# Tuning a minibinder against a bacterial tautomerase

The target is a 4-oxalocrotonate tautomerase family enzyme from Micromonosporaceae: MPFIDVRIFEERLTPAVQEALVTRLSDAVGDVLGADARAQTWVVLTGAPADRWGIGGVPARPPAPAADDAGDRDTDGRDTGSQPMDSEGPER

The starting binder is a 65-residue miniprotein: MSIYELYEAVKRAIEEASKKGNAEVTLVLSDEDNGRLDILRVSFDGDEEKRAALFIKLAEILLDI

Computed backbone of the complex, before any changes:
Amino acid sequence: MPFIDVRIFEERLTPAVQEALVTRLSDAVGDVLGADARAQTWVVLTGAPADRWGIGGVPARPPAPAADDAGDRDTDGRDTGSQPMDSEGPER
Amino acid sequence: MSIYELYEAVKRAIEEASKKGNAEVTLVLSDEDNGRLDILRVSFDGDEEKRAALFIKLAEILLDI
């Protein structure tokens, strides 16, 4: 049976992304191998918080908060992320 | 990652697994600028052509989210 194991940053695994991955990855199996294979496909999603990834001995930085990109992407130019880090920590 | 880099990475991963008779193939998609680091592992017995086609479709789905 096909087994698909995906590991990505936990911050990217919103409920919508989880449903899309399970469905779309399984559909891809069906497209290539047929419906019986799709029915037997296992998909496992593992999210790891970015600060639990080490790259070259350094913890990874989390991606920008993604879940809030809904705003209909307005027409153009949104340098939203306006204040980059101007809060180097109200408090440590 | 561009689509051409994806195709080359998939072809290389499948060739390496086939030389060792390994049914498991692992692909790493990495893009530091966008904070992406995805690991896709797939276990499946099949000829190399179908494995490559499947991997490409799976990787494109990951890149699309």
């Amino acid at each position: 049976m096909p087994f698909i194991d995906v590991r990505i940053f936990e911050e990217r695994l919103t409920p919508a992304v989880q449903e899309a991955l399970v469905t779309r990855l399984s559909d891809a199996v069906g497209d290539v191998l047929g419906a019986d294979a799709r029915a037997q496909t296992w998909v496992v999603l593992t999210g790891a918080p970015a600060d639990r990834w080490g790259i070259g001995g350094v913890p990874a930085r989390p991606p920008a908060p993604a879940a809030d990109d809904a705003g209909d992407r307005d027409t153009d130019g949104r340098d939203t992320g306006s204040q980059p880090m101007d809060s180097e920590g109200p408090e440590r | 990652m561009s689509i051409y880099e994806l195709y080359e990475a998939v072809k290389r991963a499948i060739e390496e697994a086939s030389k060792k008779g390994n049914a498991e193939v692992t692909l790493v998609l990495s893009d530091e600028d966008n904070g992406r680091l995805d690991i896709l592992r797939v276990s499946f017995d099949g000829d190399e052509e179908k494995r490559a086609a499947l991997f490409i479709k799976l990787a494109e789905i990951l890149l699309d989210i």

The binder's second strand pairs with the target strand spanning F3 to F9. Its second helix lies against the target helix that carries L21, L25, A28 and V32, while target loop residues W53 and I55 flank the strand pair. All structures and binding outcomes here are predictions, with no experimental measurements behind them.

Mutations always refer to the binder, and each is made on the working design, the best so far.

## 1. S43→I and F44→V

S43 makes a backbone hydrogen bond to target F3, and the neighboring loop residue F44 rests on target L33. With both mutations, the model is predicted to outperform the starting binder, and it becomes the working design.

I43 keeps the hydrogen bond and adds side-chain packing against F3, while V44 meets target P2. Branched, strand-friendly side chains may suit this edge, though neither can be credited alone.

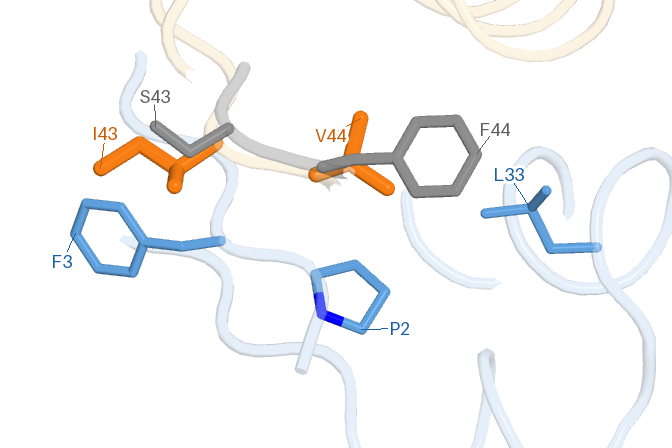
S43→I and F44→V near target P2, F3 and L33, with old side chains in gray, new ones in orange and target residues in blue. Here and below, any dashes link polar atoms that lie close in one sampled model; some don't hold up in repeat predictions, and the text doesn't count them.

## 2. L40→H

Strand residue L40 only grazes target I4, D5 and V6. The substitution is predicted to reduce affinity, so leucine stays.

H40 does pack against V6, but binder L62 loses target L21. A polar ring is probably a poor fit among these greasy side chains.

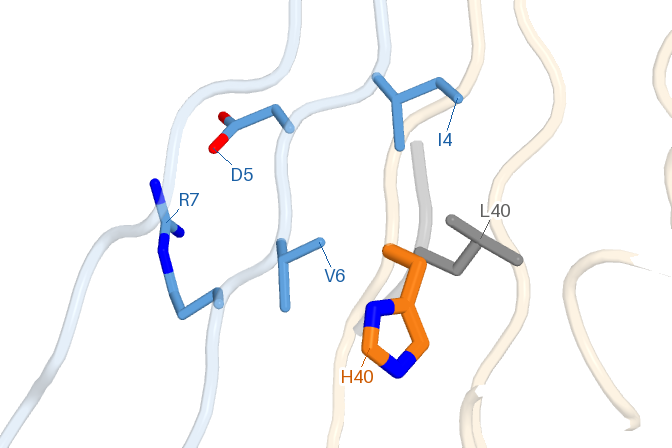
L40→H beside target I4, D5, V6 and R7.

## 3. L54→F

L54, on the second helix, nestles against target A28, V29 and V32. The predicted change in binding is a large decrease, and the mutation is dropped.

No reliable bound arrangement emerges. The likely problem is a rigid ring crowding a spot that fits leucine.

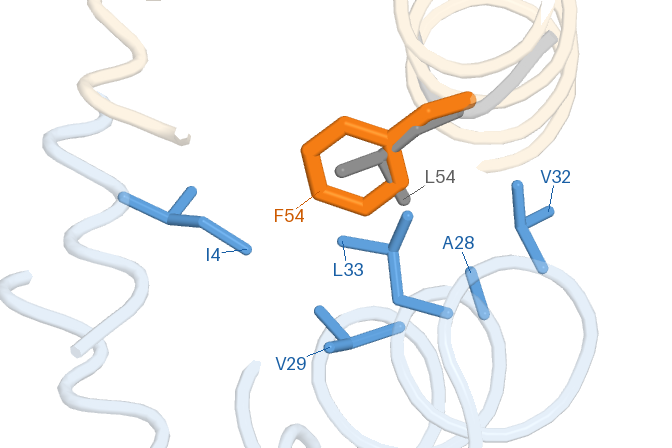
L54→F among target I4, A28, V29, V32 and L33.

## 4. L58→I

One helical turn along, L58 touches target I4 and L25. Isoleucine is computed to be unfavorable for binding and is not kept.

I58 reaches the same partners, and contacts elsewhere show both gains and losses. Branching close to the backbone may sit less comfortably in this helix.

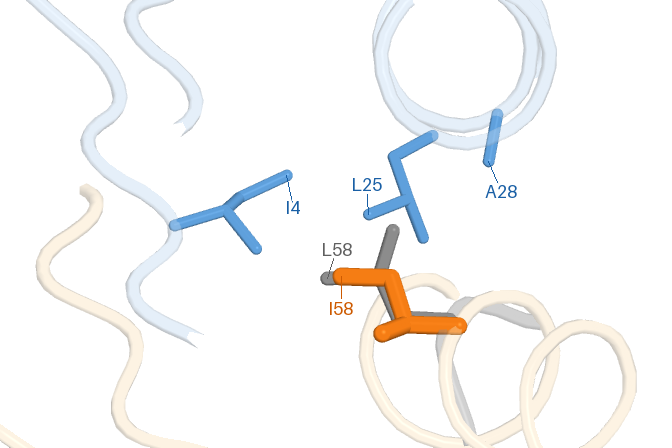
L58→I with target I4, L25 and A28.

## 5. A53→K

Helix residue A53 just brushes target V32. With lysine here, the variant is expected to roughly match the working design, which stays unchanged.

K53 lies against V32, while binder K57 loses touch with target D31. This position seems peripheral enough to accept a long side chain without profiting from it.

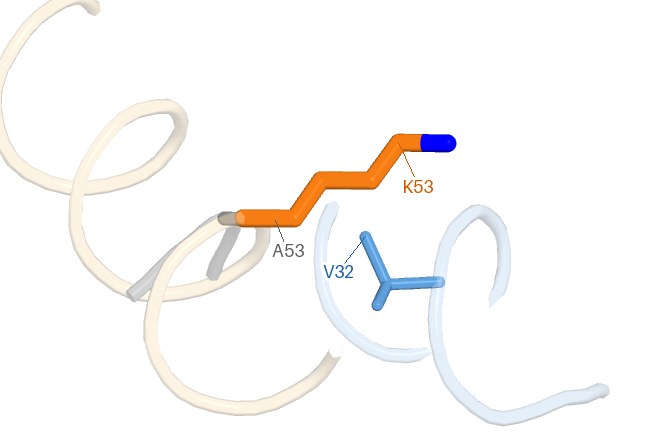
A53→K next to target V32.

## 6. R41→A and L62→F

Strand residue R41 holds target D5 through both a backbone hydrogen bond and a salt bridge. Helix residue L62 contacts target V6 and L21. Together, the substitutions sharply reduce predicted affinity, and both are discarded.

The complex cannot be modelled with confidence. Removing the charge pair, adding bulk at 62, or both could be responsible.

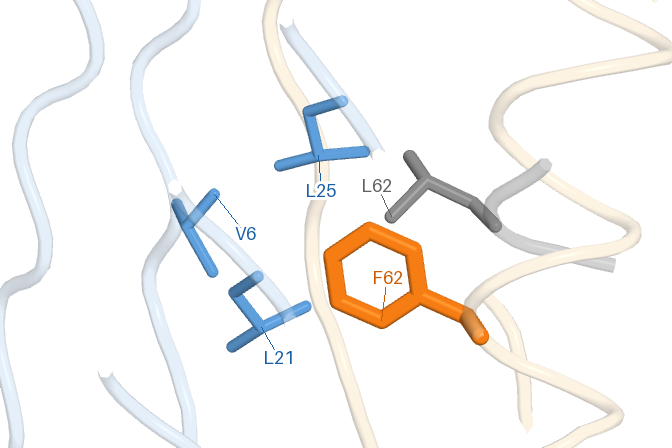
L62→F near target V6, L21 and L25.

## 7. R36→D, D64→A and I65→Q

R36, on the strand, sits close to the like-charged target R12. Near the binder's C-terminus, D64 forms a salt bridge with target R24, and I65 touches target L21. Computed binding increases, so all three mutations join the working design.

D36 now pairs with R12, as does binder D38. A64 gives up the R24 bridge, and Q65 still contacts L21. Turning repulsion into attraction is a plausible explanation, but the individual effects are not separated.

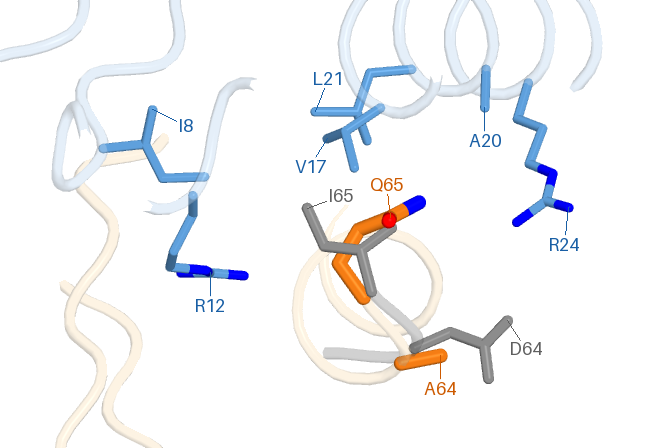
I65→Q and D64→A near target R12, V17, L21 and R24.

## 8. K57→E

Helix residue K57 lies across target A28, D31 and V32, forming a salt bridge with D31. Glutamate is predicted to be highly unfavorable for binding, so lysine remains.

The model finds no convincing placement for this binder. Setting one carboxylate against another probably replaces attraction with repulsion.

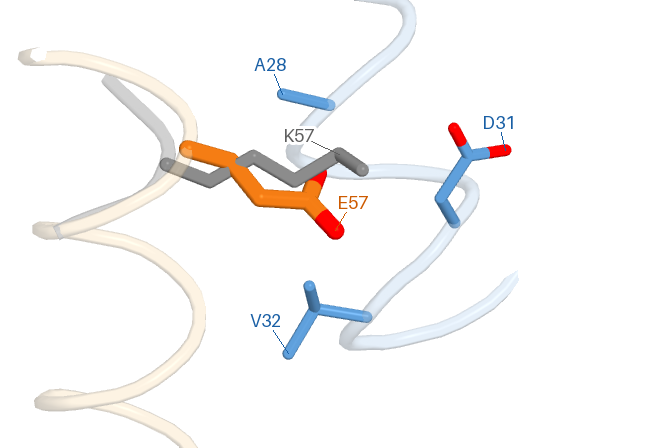
K57→E facing target A28, D31 and V32.

## 9. L37→P

Near the start of the pairing strand, L37 sits against target F9, W53 and I55. The proline variant is expected to outperform the working design and takes its place.

P37 keeps all three partners, and binder D36 gains contact with F9. Proline's ring stacks well on aromatics and may also hold the backbone in a suitable shape.

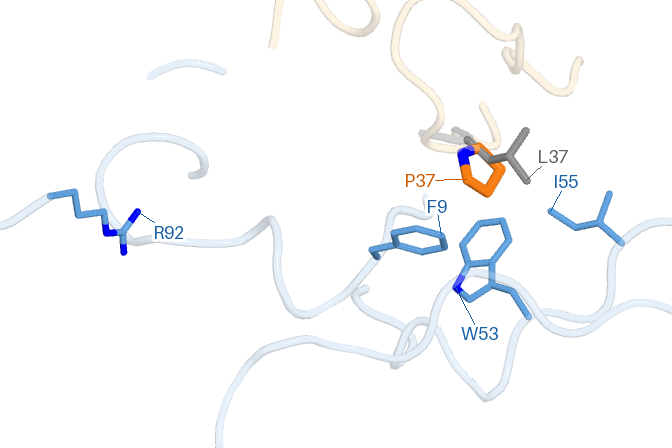
L37→P with target F9, W53 and I55.

## 10. R41→H and I43→V

R41 makes its salt bridge to target D5, and I43 leans on target F3. These substitutions greatly reduce modelled affinity, and neither is carried forward.

Both positions retain their backbone hydrogen bonds and packing partners, but the D5 salt bridge disappears. Histidine is shorter than arginine and mostly uncharged, making it the likelier cause, although the smaller valine may contribute.

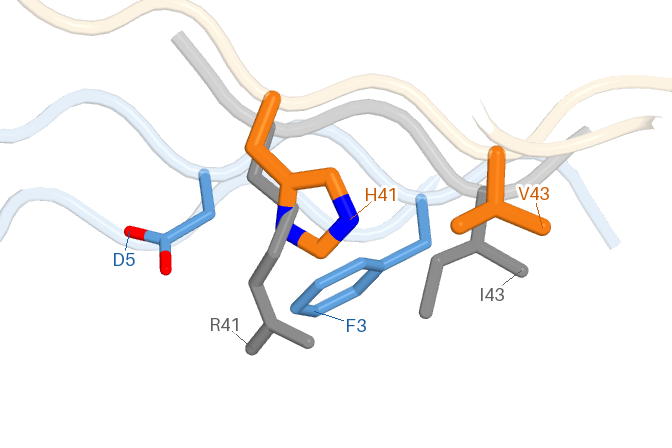
R41→H and I43→V opposite target D5 and F3.

## 11. I61→R

Helix residue I61 packs against target R24 and L25. The predicted effect on binding is a steep decrease, so isoleucine stays.

No dependable complex is found. Arginine would bring a positive charge next to R24 and disturb the nonpolar contact with L25, which may explain the loss.

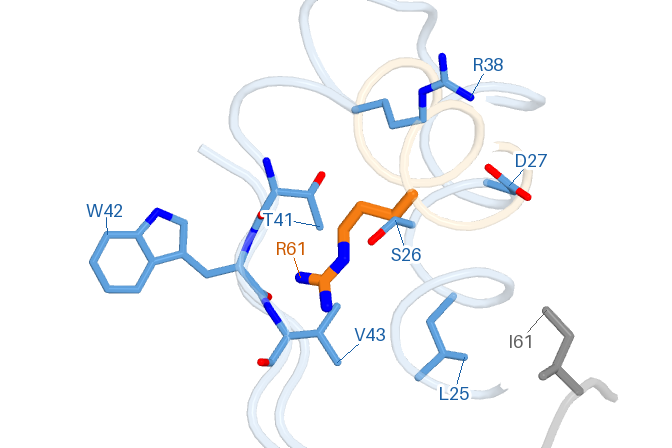
I61→R overlaid on the earlier design's bound position, with target residues including L25, S26, D27 and W42.

## 12. N34→T

N34 lies in the loop before the pairing strand and has no stable contact with the target. Threonine is computed to be favorable for binding and enters the working design.

T34 makes no lasting contact either. Farther away, binder K57 regains its salt bridge with target D31 and loses target V32. The contacts offer no clear explanation for the gain.

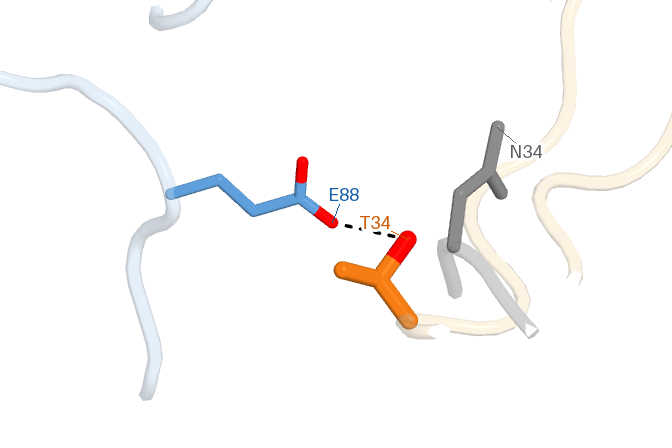
N34→T with target E88.

## 13. K57→R

K57 now touches target A28 and pairs with target D31. An arginine variant is predicted to bind about as well as the working design, so lysine is retained.

R57 loses A28 but preserves the salt bridge. Taken with the glutamate result, this suggests that charge matters more here than exact shape.

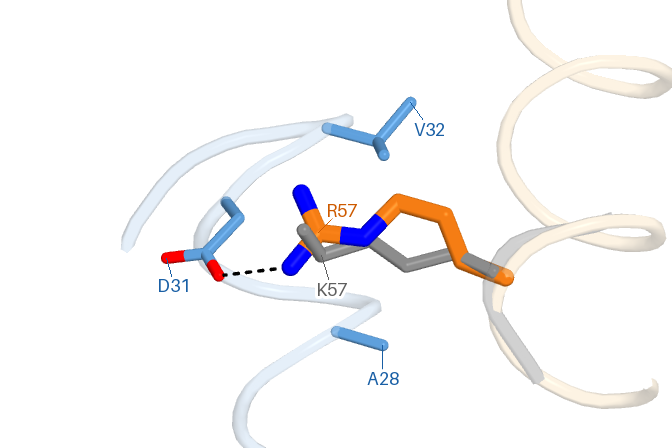
K57→R beside target A28, D31 and V32.

## 14. L62→I

L62 fits against target V6 and L21. The substitution is essentially neutral for predicted affinity and is not adopted.

I62 keeps V6 and trades L21 for target L25. This end of the helix apparently accepts either isomer, unlike position 58.

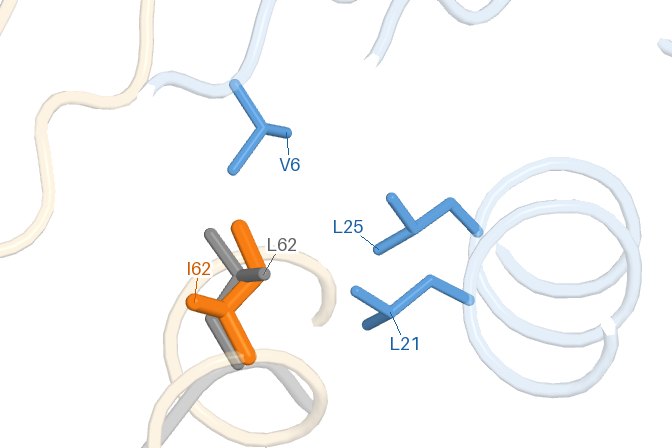
L62→I among target V6, L21 and L25.

## 15. I39→K, R41→D and V42→I

On the pairing strand, I39 hydrogen-bonds through its backbone to target R7 and packs against target W53. R41 pairs with target D5, and V42 lightly touches target F3. Computed binding drops heavily, and all three mutations are set aside.

The binder has no well-defined place on the target. D41 would face another aspartate, and K39 would put a positive charge near R7. Either could be disruptive, and the part played by I42 is unknown.

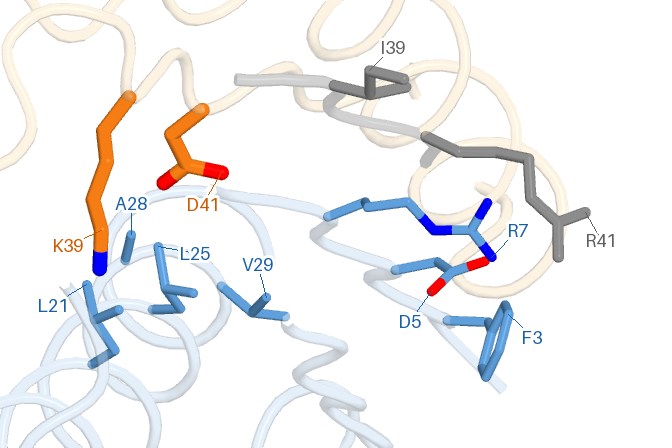
I39→K and R41→D overlaid on the earlier design's bound position, with target residues including F3, D5 and R7.

## 16. A9→M

A9 belongs to the binder's first helix and makes no consistent target contact. Methionine is predicted to be about neutral for binding, so alanine stays.

M9 also fails to engage the target, which likely explains the lack of effect.

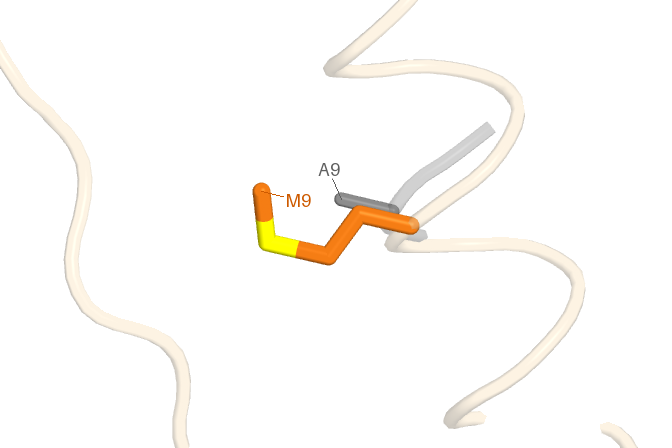
A9→M, with no target residue close enough to be drawn.

## What this target wants

The best design overall comes from design 12: MSIYELYEAVKRAIEEASKKGNAEVTLVLSDEDTGDPDILRVIVDGDEEKRAALFIKLAEILLAQ

It carries N34→T, R36→D, L37→P, S43→I, F44→V, D64→A and I65→Q, and is predicted to bind far better than the start, with a confidently modelled interface.

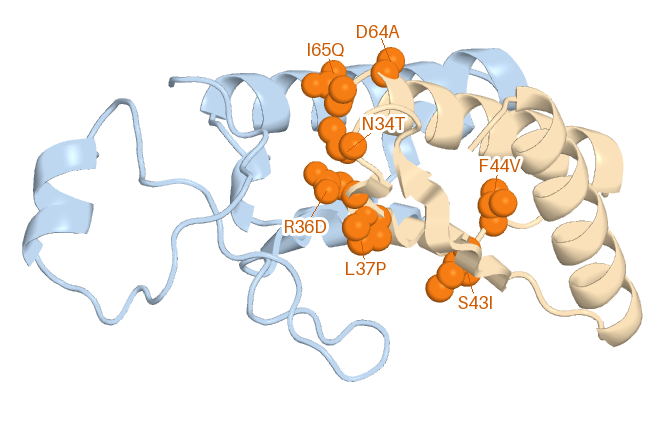
The final complex, with the target in pale blue, the binder in pale orange and side chains that differ from the start as orange spheres.

The predictions favor a strand that pairs with target F3, D5 and R7 through binder positions 43, 41 and 39. Nonpolar side chains cover the nearby aromatics: proline at 37 against F9 and W53, and isoleucine at 39 and 43 against W53 and F3. Along the helix, the models favor leucine at 54 and 58, isoleucine at 61, and either leucine or isoleucine at 62.

Around that core, they favor complementary charges. Lysine or arginine at 57 meets target D31, and R41 meets target D5. Every variant lacking R41 falls sharply in predicted binding, though each carries other mutations too. Acidic residues appear to suit the area near target R12, where D38 holds the salt bridge in the final model and D36 rests on F9.

The changes to avoid, by these predictions, are an aromatic ring at 54, histidine at 40, isoleucine at 58, and like charges facing the target, such as glutamate at 57 or arginine at 61.